# Reading the interface of a TusB minibinder

The starting design is a 64-residue minibinder that lays its third strand alongside a strand of its target, the sulfurtransferase complex subunit TusB from Methanobacteriales.

Target sequence: MRVGYIVTKTPAENGFNTFMQFLKLYMKKEEVYVYLIGDGVYCARKGHQQSVKIQKIIENGRLYALSEDLAARGISPGQTFPGTEIIPGYPELVVSIMEDMAQVLTF

Starting binder: SNEWEVSVEEVGDIVLLRLKKGKKEFIFVFPKEEEEKVKEIAKKLKKNPSQVDTYILYYLLFGN

The predicted pose of the binder on its target:
């Protein structure tokens, strides 16, 4: 069963901690799919205090960041963690979430 | 069932909006401070379950 995690919070927000608590319950048993949108794209930018946790997601699953949200915040592809997959637009995001995921959690 | 089922669950300091249709489930996690807003959303969606797909898409486009 594929479980998707939509994250709209920065690494500094309480919602990020809640996301990580849920993710910890599933990461041992399931391949995780994390979709960074809105302010959540800051999670993909190298250098923040939660970097090790993001790198663990990339190692054990998939990390996606929405292209237009990165661009709106001035984050270039070179500033993101290696292994971050860029989703080019909302149509591709919606298809990935709606067609490929059985359960979707949004933070 | 082929209809969206809508429920609200309070767990500690968070509130969950659960939207389920068959085997597909969306869970929106909110801080408890937003509980009143979540209950209003749930009330609207329970009245019009056919609008749940629109709500999910709207949230992805505008709600974050």
């Amino acid at each position: 069963m594929r479980v998707g995690y939509i994250v709209t919070k920065t690494p500094a927000e309480n919602g990020f901690n809640t996301f990580m608590q849920f993710l910890k319950l599933y990461m041992k048993k399931e391949e995780v799919y994390v979709y960074l949108i809105g302010d959540g794209v800051y999670c993909a930018r190298k250098g923040h205090q939660q970097s090790v946790k993001i790198q663990k997601i990339i190692e054990n699953g998939r990390l996606y960041a929405l292209s237009e949200d990165l661009a709106a915040r001035g984050i270039s592809p070179g500033q993101t963690f290696p292994g971050t997959e860029i989703i080019p637009g909302y149509p591709e995001l919606v298809v990935s979430i709606m067609e490929d995921m059985a359960q979707v959690l949004t933070f | 069932s082929n209809e969206w089922e809508v429920s609200v669950e309070e767990v500690g300091d968070i509130v969950l909006l659960r939207l389920k249709k068959g085997k597909k489930e969306f869970i929106f996690v909110f801080p408890k401070e937003e509980e009143e807003k979540v209950k209003e959303i749930a009330k609207k969606l329970k009245k019009n379950p056919s609008q749940v797909d629109t709500y999910i898409l709207y949230y992805l486009l505008f709600g974050n």

Binder residues E25, I27 and V29 form backbone hydrogen bonds with target A102, V104 and T106. Beside this pairing, the binder's second helix rests against target Y90, V94 and I97. All structures and binding effects described here are computed, not measured. Residues belong to the binder unless marked as the target's.

## The paired strand

Problem: With E25->L, would you expect a stronger or weaker binder?

Solution: Neither; predicted binding is comparable. Leucine trades a hydrogen bond to target Q103 for packing and keeps the backbone pairing, so that hydrogen bond seems dispensable. The starting design remains the current lead.

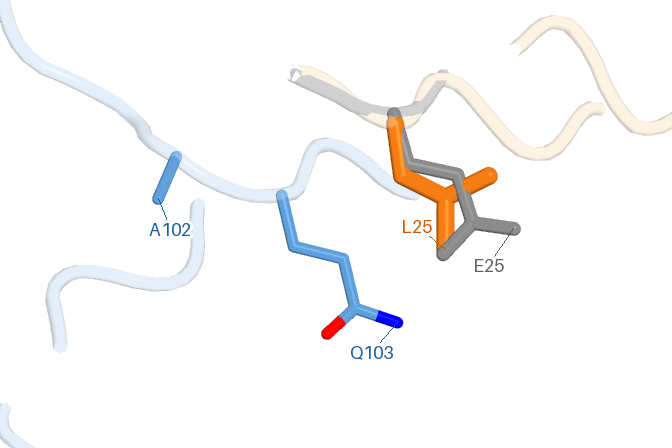
E25->L beside target A102 and Q103, with the old side chain gray, the new one orange and target residues blue. Dashes in these pictures mark polar contacts in a single prediction; some don't hold up in repeat predictions, and the text doesn't count them.

Problem: Can F26->I with V29->L be regarded as beneficial?

Solution: No, the pair is predicted to be highly detrimental. Position 26 loses target I97. L29 reaches target F22 and L105, while I27 loses its hold on the latter. Either the missing ring or crowding by leucine could be responsible.

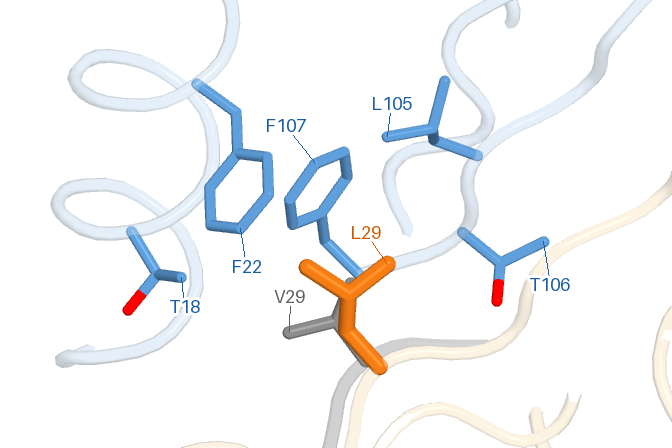
V29->L with target T18, F22, L105, T106 and F107.

## The second helix and the tail

Problem: Is binding impaired by D53->E?

Solution: Not at all; it is predicted to improve, and this design becomes the current lead. Aspartate only grazes target M98, and the longer glutamate has no stable contact here, so the contacts do not explain the gain.

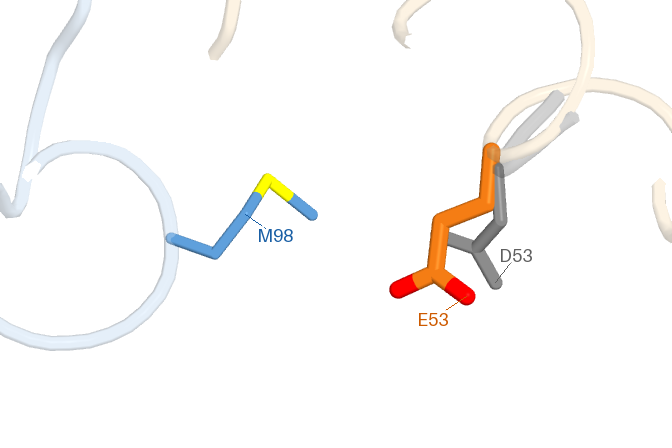
D53->E near target M98.

Problem: Is the N64->S design a stronger binder than the current lead?

Solution: No, it is modelled as equivalent and is not kept. The shorter serine gives up target T8 and I37, suggesting that these contacts at the binder's tail add little.

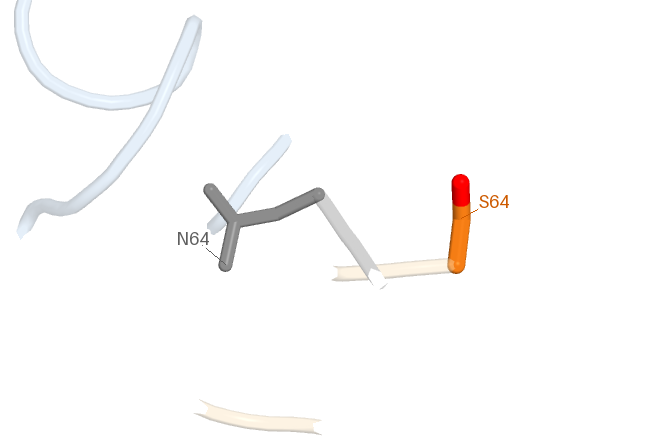
N64->S, with the old binder laid onto the new pose.

## Along the target's strand and neighboring helix

Problem: After K24->E and I27->V, does binding go down?

Solution: Yes, predicted binding falls sharply. K24 donates hydrogen bonds to the backbone of target I97, M98 and M101, where a helix ends. Glutamate cannot, and its negative charge is ill suited to exposed carbonyls. V27 keeps its pairing and its contact with target L105, and N64 gains target G38. Losing lysine is the likelier cause, though it is not isolated.

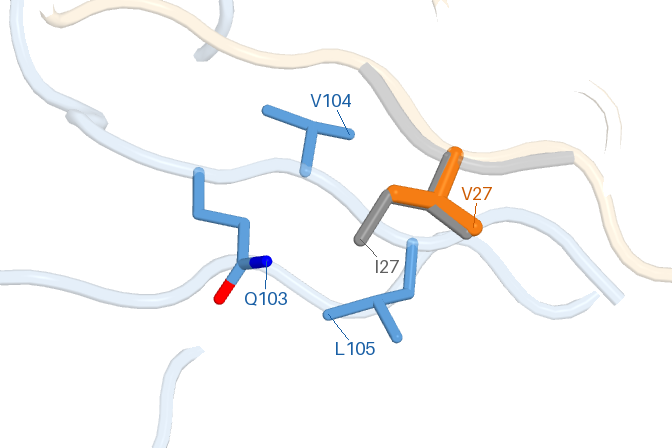
I27->V with target Q103, V104 and L105.

Problem: Is binding lost with Y55->F and L61->R?

Solution: No, the prediction is a gain, and both mutations join the current lead. Position 55 has no steady target contact either way, while arginine, with its long aliphatic stem, still lies against target Y90. L57 gains a backbone hydrogen bond to target Y90 and contact with target M98, as Y59 loosens from target T106. The binder helix may settle differently, but neither mutation can take sole credit.

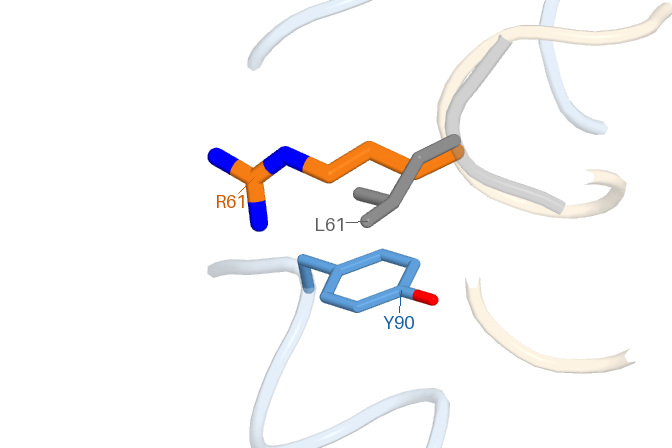
L61->R beside target Y90.

Problem: Would K24->W give a stronger or weaker binder?

Solution: Weaker, by prediction. Tryptophan lies against target M98 and A102 and bonds to the backbone of target M101, but the bonds to target I97 and M98 vanish. I14 also loses target T18. Bulk apparently cannot replace lysine's ability to cap the helix end.

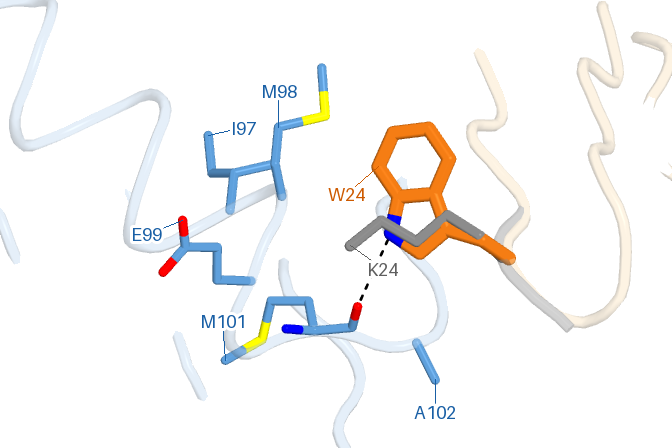
K24->W with target I97, M98, E99, M101 and A102.

## The binder's helices and outlying positions

Problem: Do E34->D and K37->R help the binder engage its target?

Solution: No, their computed effect is negligible, and neither is kept. These loop and first-helix positions retain their charges and have no lasting target contact before or after.

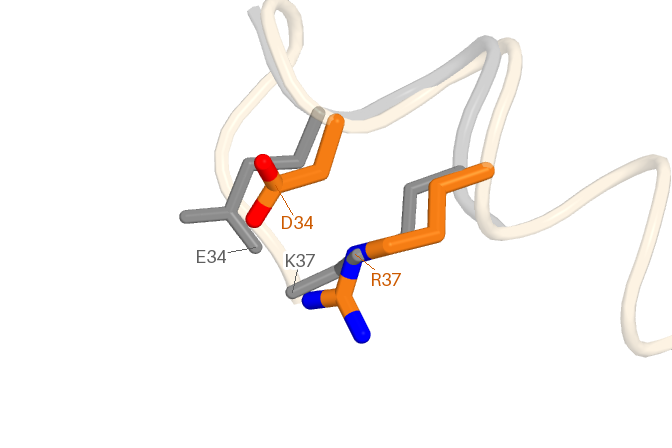
E34->D and K37->R, with no target residue close enough to draw.

Problem: Is binding impaired by combining V8->F, E10->V, K39->R and Y59->W?

Solution: No, modelled binding is enhanced, and all four enter the current lead. The first three make no stable target contact. Where Y59 only brushes target T106, the larger tryptophan spans target I6, T8 and T106. This plausibly outweighs I14 losing target T18 and L60 losing target I6, although W59 is not tested alone.

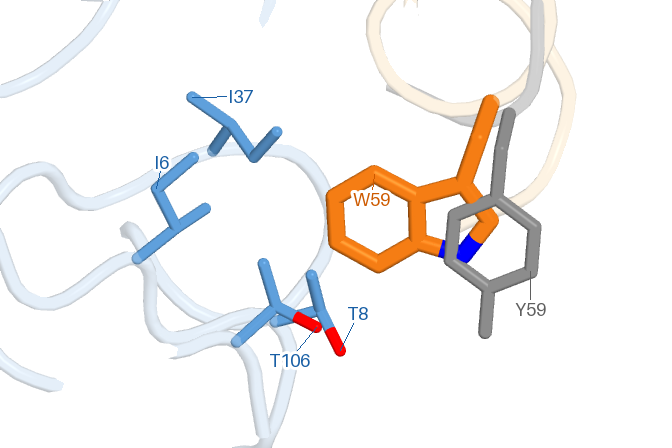
Y59->W with target I6, T8, I37 and T106.

## The center of the interface

Problem: Does a design with F26->H, F28->Q, V29->E and R61->E bind more strongly than the current lead?

Solution: No, it is predicted to be far weaker, and it cannot be placed reliably on the target. The original residues cover a largely hydrophobic surface, including target F22, Y90, I97, M98, V104 and F107. These polar and acidic replacements probably suit it poorly, but their contacts are unknown.

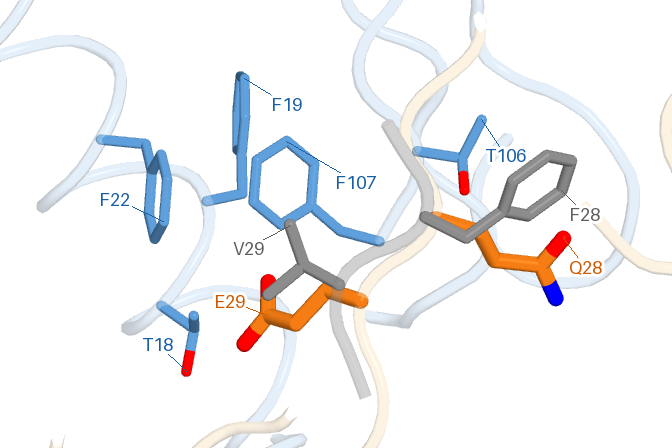
V29->E and F28->Q laid onto the earlier design's pose, with target T18, F19, F22, T106 and F107.

Problem: After V29->N, I56->Y, W59->E and N64->F, does binding drop?

Solution: Yes, computed binding drops steeply. N29 adds a hydrogen bond to the backbone of target T106 but loses target F22. E59 abandons the tryptophan's patch, F26 loses target I97, and Y56 only skims the surface. New contacts from F64 to target T106 and from L60 to target L93 apparently cannot offset the lost packing.

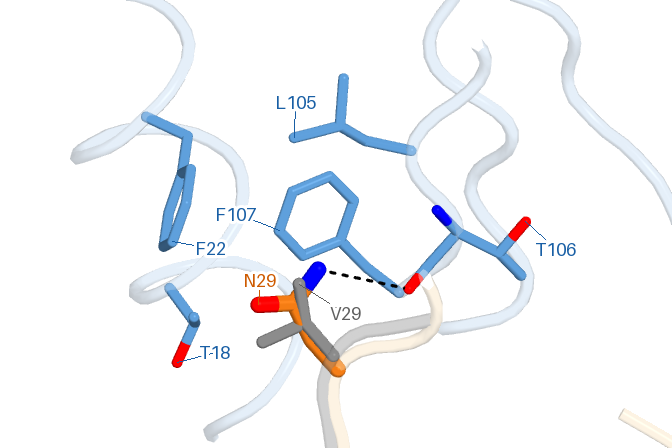
V29->N with target T18, F22, L105, T106 and F107.

Problem: Is binding lost with E25->V, F26->L, I27->V and N64->T?

Solution: Yes, predicted binding declines. The backbone pairing survives, but positions 25 and 27 release target Q103, and L26 reaches neither target I97 nor M98. W4 and I56 now touch that methionine, and T64 adds target G38. The missing ring at 26 is a reasonable suspect among the four mutations.

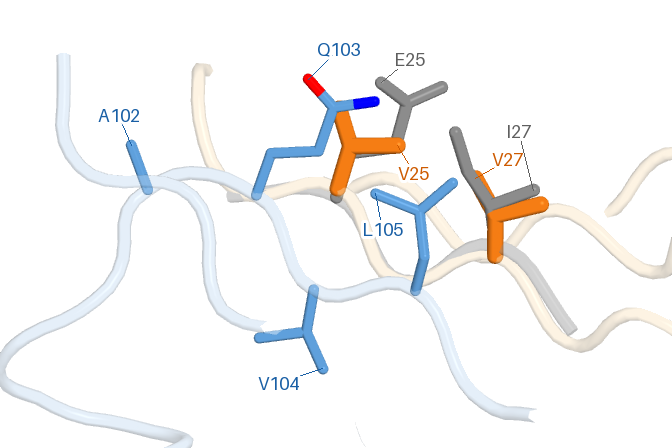
I27->V and E25->V with target A102, Q103, V104 and L105.

## The flanks of the interface

Problem: If F62->Y is made, is the binder stronger or weaker?

Solution: Neither; it is expected to bind comparably. Neither ring at this second-helix position steadily touches the target, and F62 stays.

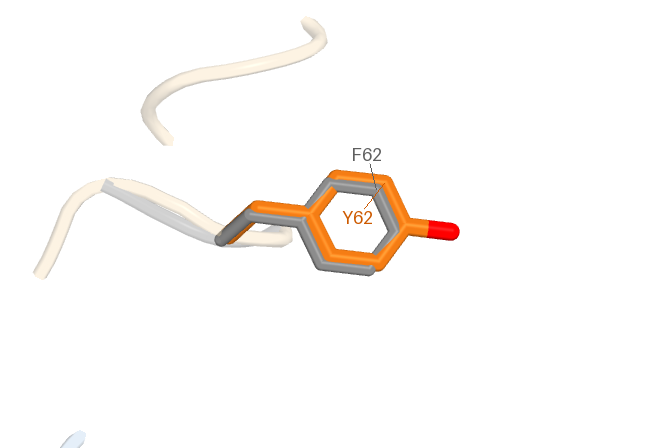
F62->Y, with no target residue near enough to show.

Problem: Can I14->L be regarded as beneficial?

Solution: No, it is predicted to be inconsequential. On the second strand, leucine keeps target F22 and adds target T18, so an extra contact need not bring a gain. I14 stays.

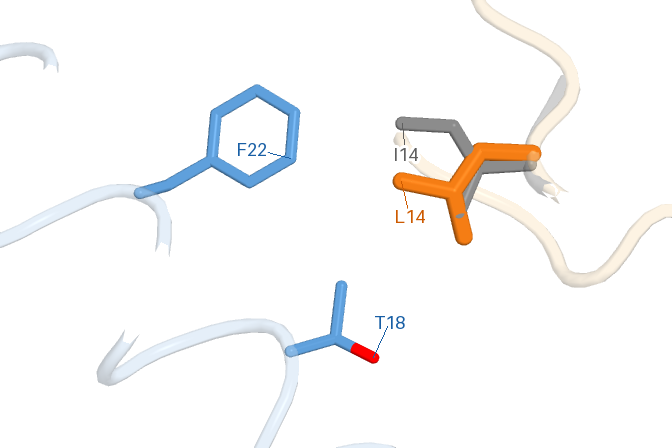
I14->L beside target T18 and F22.

## The paired strand and its surroundings

Problem: Is binding impaired by K23->Y, E25->L, F26->Y and L57->F?

Solution: Yes, severely, according to the prediction. Y26 keeps target V104 but loses target I97 and M98, while F57 adds that methionine to its contact with target V94. Position 23 still only grazes target A102, and E25->L is neutral alone in the starting design. A hydroxyl in a nonpolar site, or crowding between the rings at 26 and 57, may explain the drop.

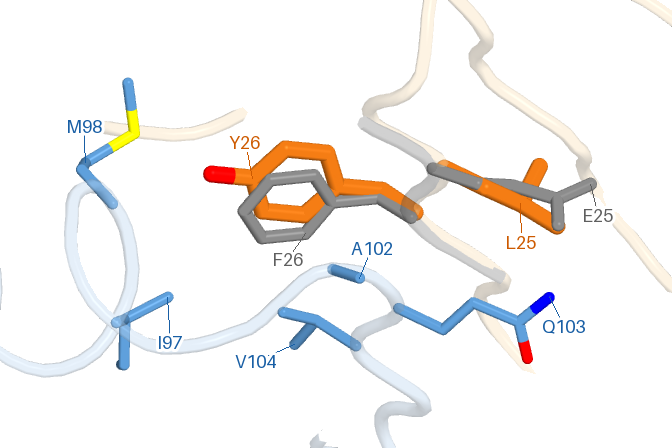
E25->L and F26->Y with target I97, M98, A102, Q103 and V104.

Problem: Is the design with I14->L and E33->R stronger than the current lead?

Solution: No, computed binding is equivalent, and neither is kept. Leucine again adds target T18, and the charge reversal falls at a loop position without stable target contact.

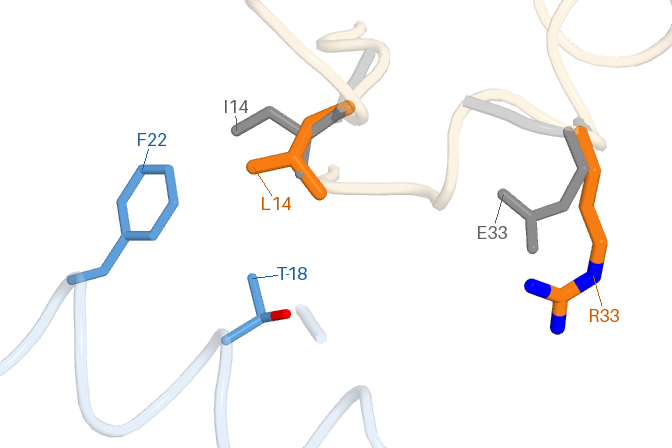
I14->L and E33->R, with target T18 and F22.

Problem: After F28->L, does binding go down?

Solution: Yes, it is predicted to go down. Leucine still touches target T106, but neighboring V29 loses target F22. The aromatic ring may help hold this end of the strand in position.

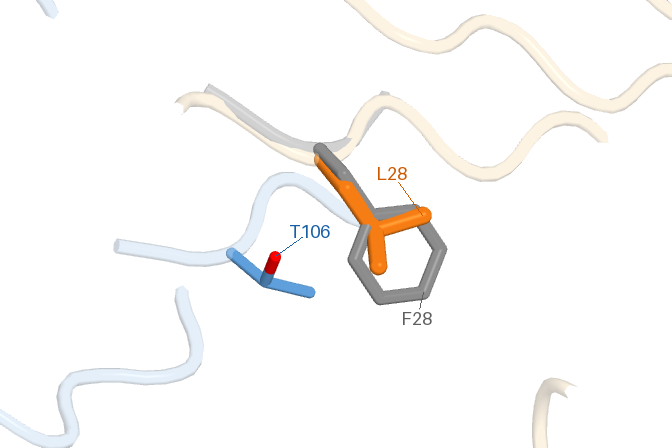
F28->L beside target T106.

## What TusB wants from a binder

The best design carries V8->F, E10->V, K39->R, D53->E, Y55->F, Y59->W and L61->R. Its predicted binding is far better than the start's, and its interface is modelled with confidence.

Final binder: SNEWEVSFEVVGDIVLLRLKKGKKEFIFVFPKEEEEKVREIAKKLKKNPSQVETFILYWLRFGN

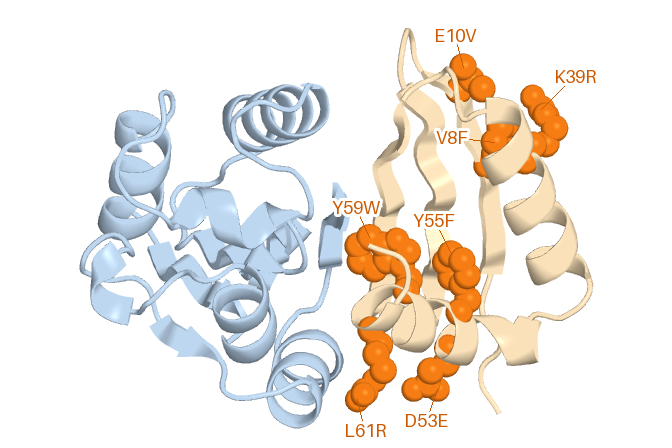
The final complex, with the target pale blue, the binder pale orange and side chains that differ from the start as orange spheres.

The predictions favor a strand paired through positions 25, 27 and 29 with target A102, V104 and T106. Along it they favor lysine at 24 to cap the target helix, phenylalanine at 26 and 28, and compact hydrophobic I27 and V29 against target L105 and F107. Single mutations support K24 and F28, whereas the case for F26, I27 and V29 rests on combinations.

On the second helix, the favored arrangement puts tryptophan at 59 over target I6, T8 and T106, L57 against target V94, and R61 against target Y90. Glutamate is preferred to aspartate at 53, and touches target M98 in the final model.

Positions 14, 25, 62 and 64 tolerate the single mutations tried. The predictions argue against replacing K24, shrinking the strand's aromatic rings, or putting polar and acidic side chains in place of the hydrophobic ones at 26, 28, 29 and 59.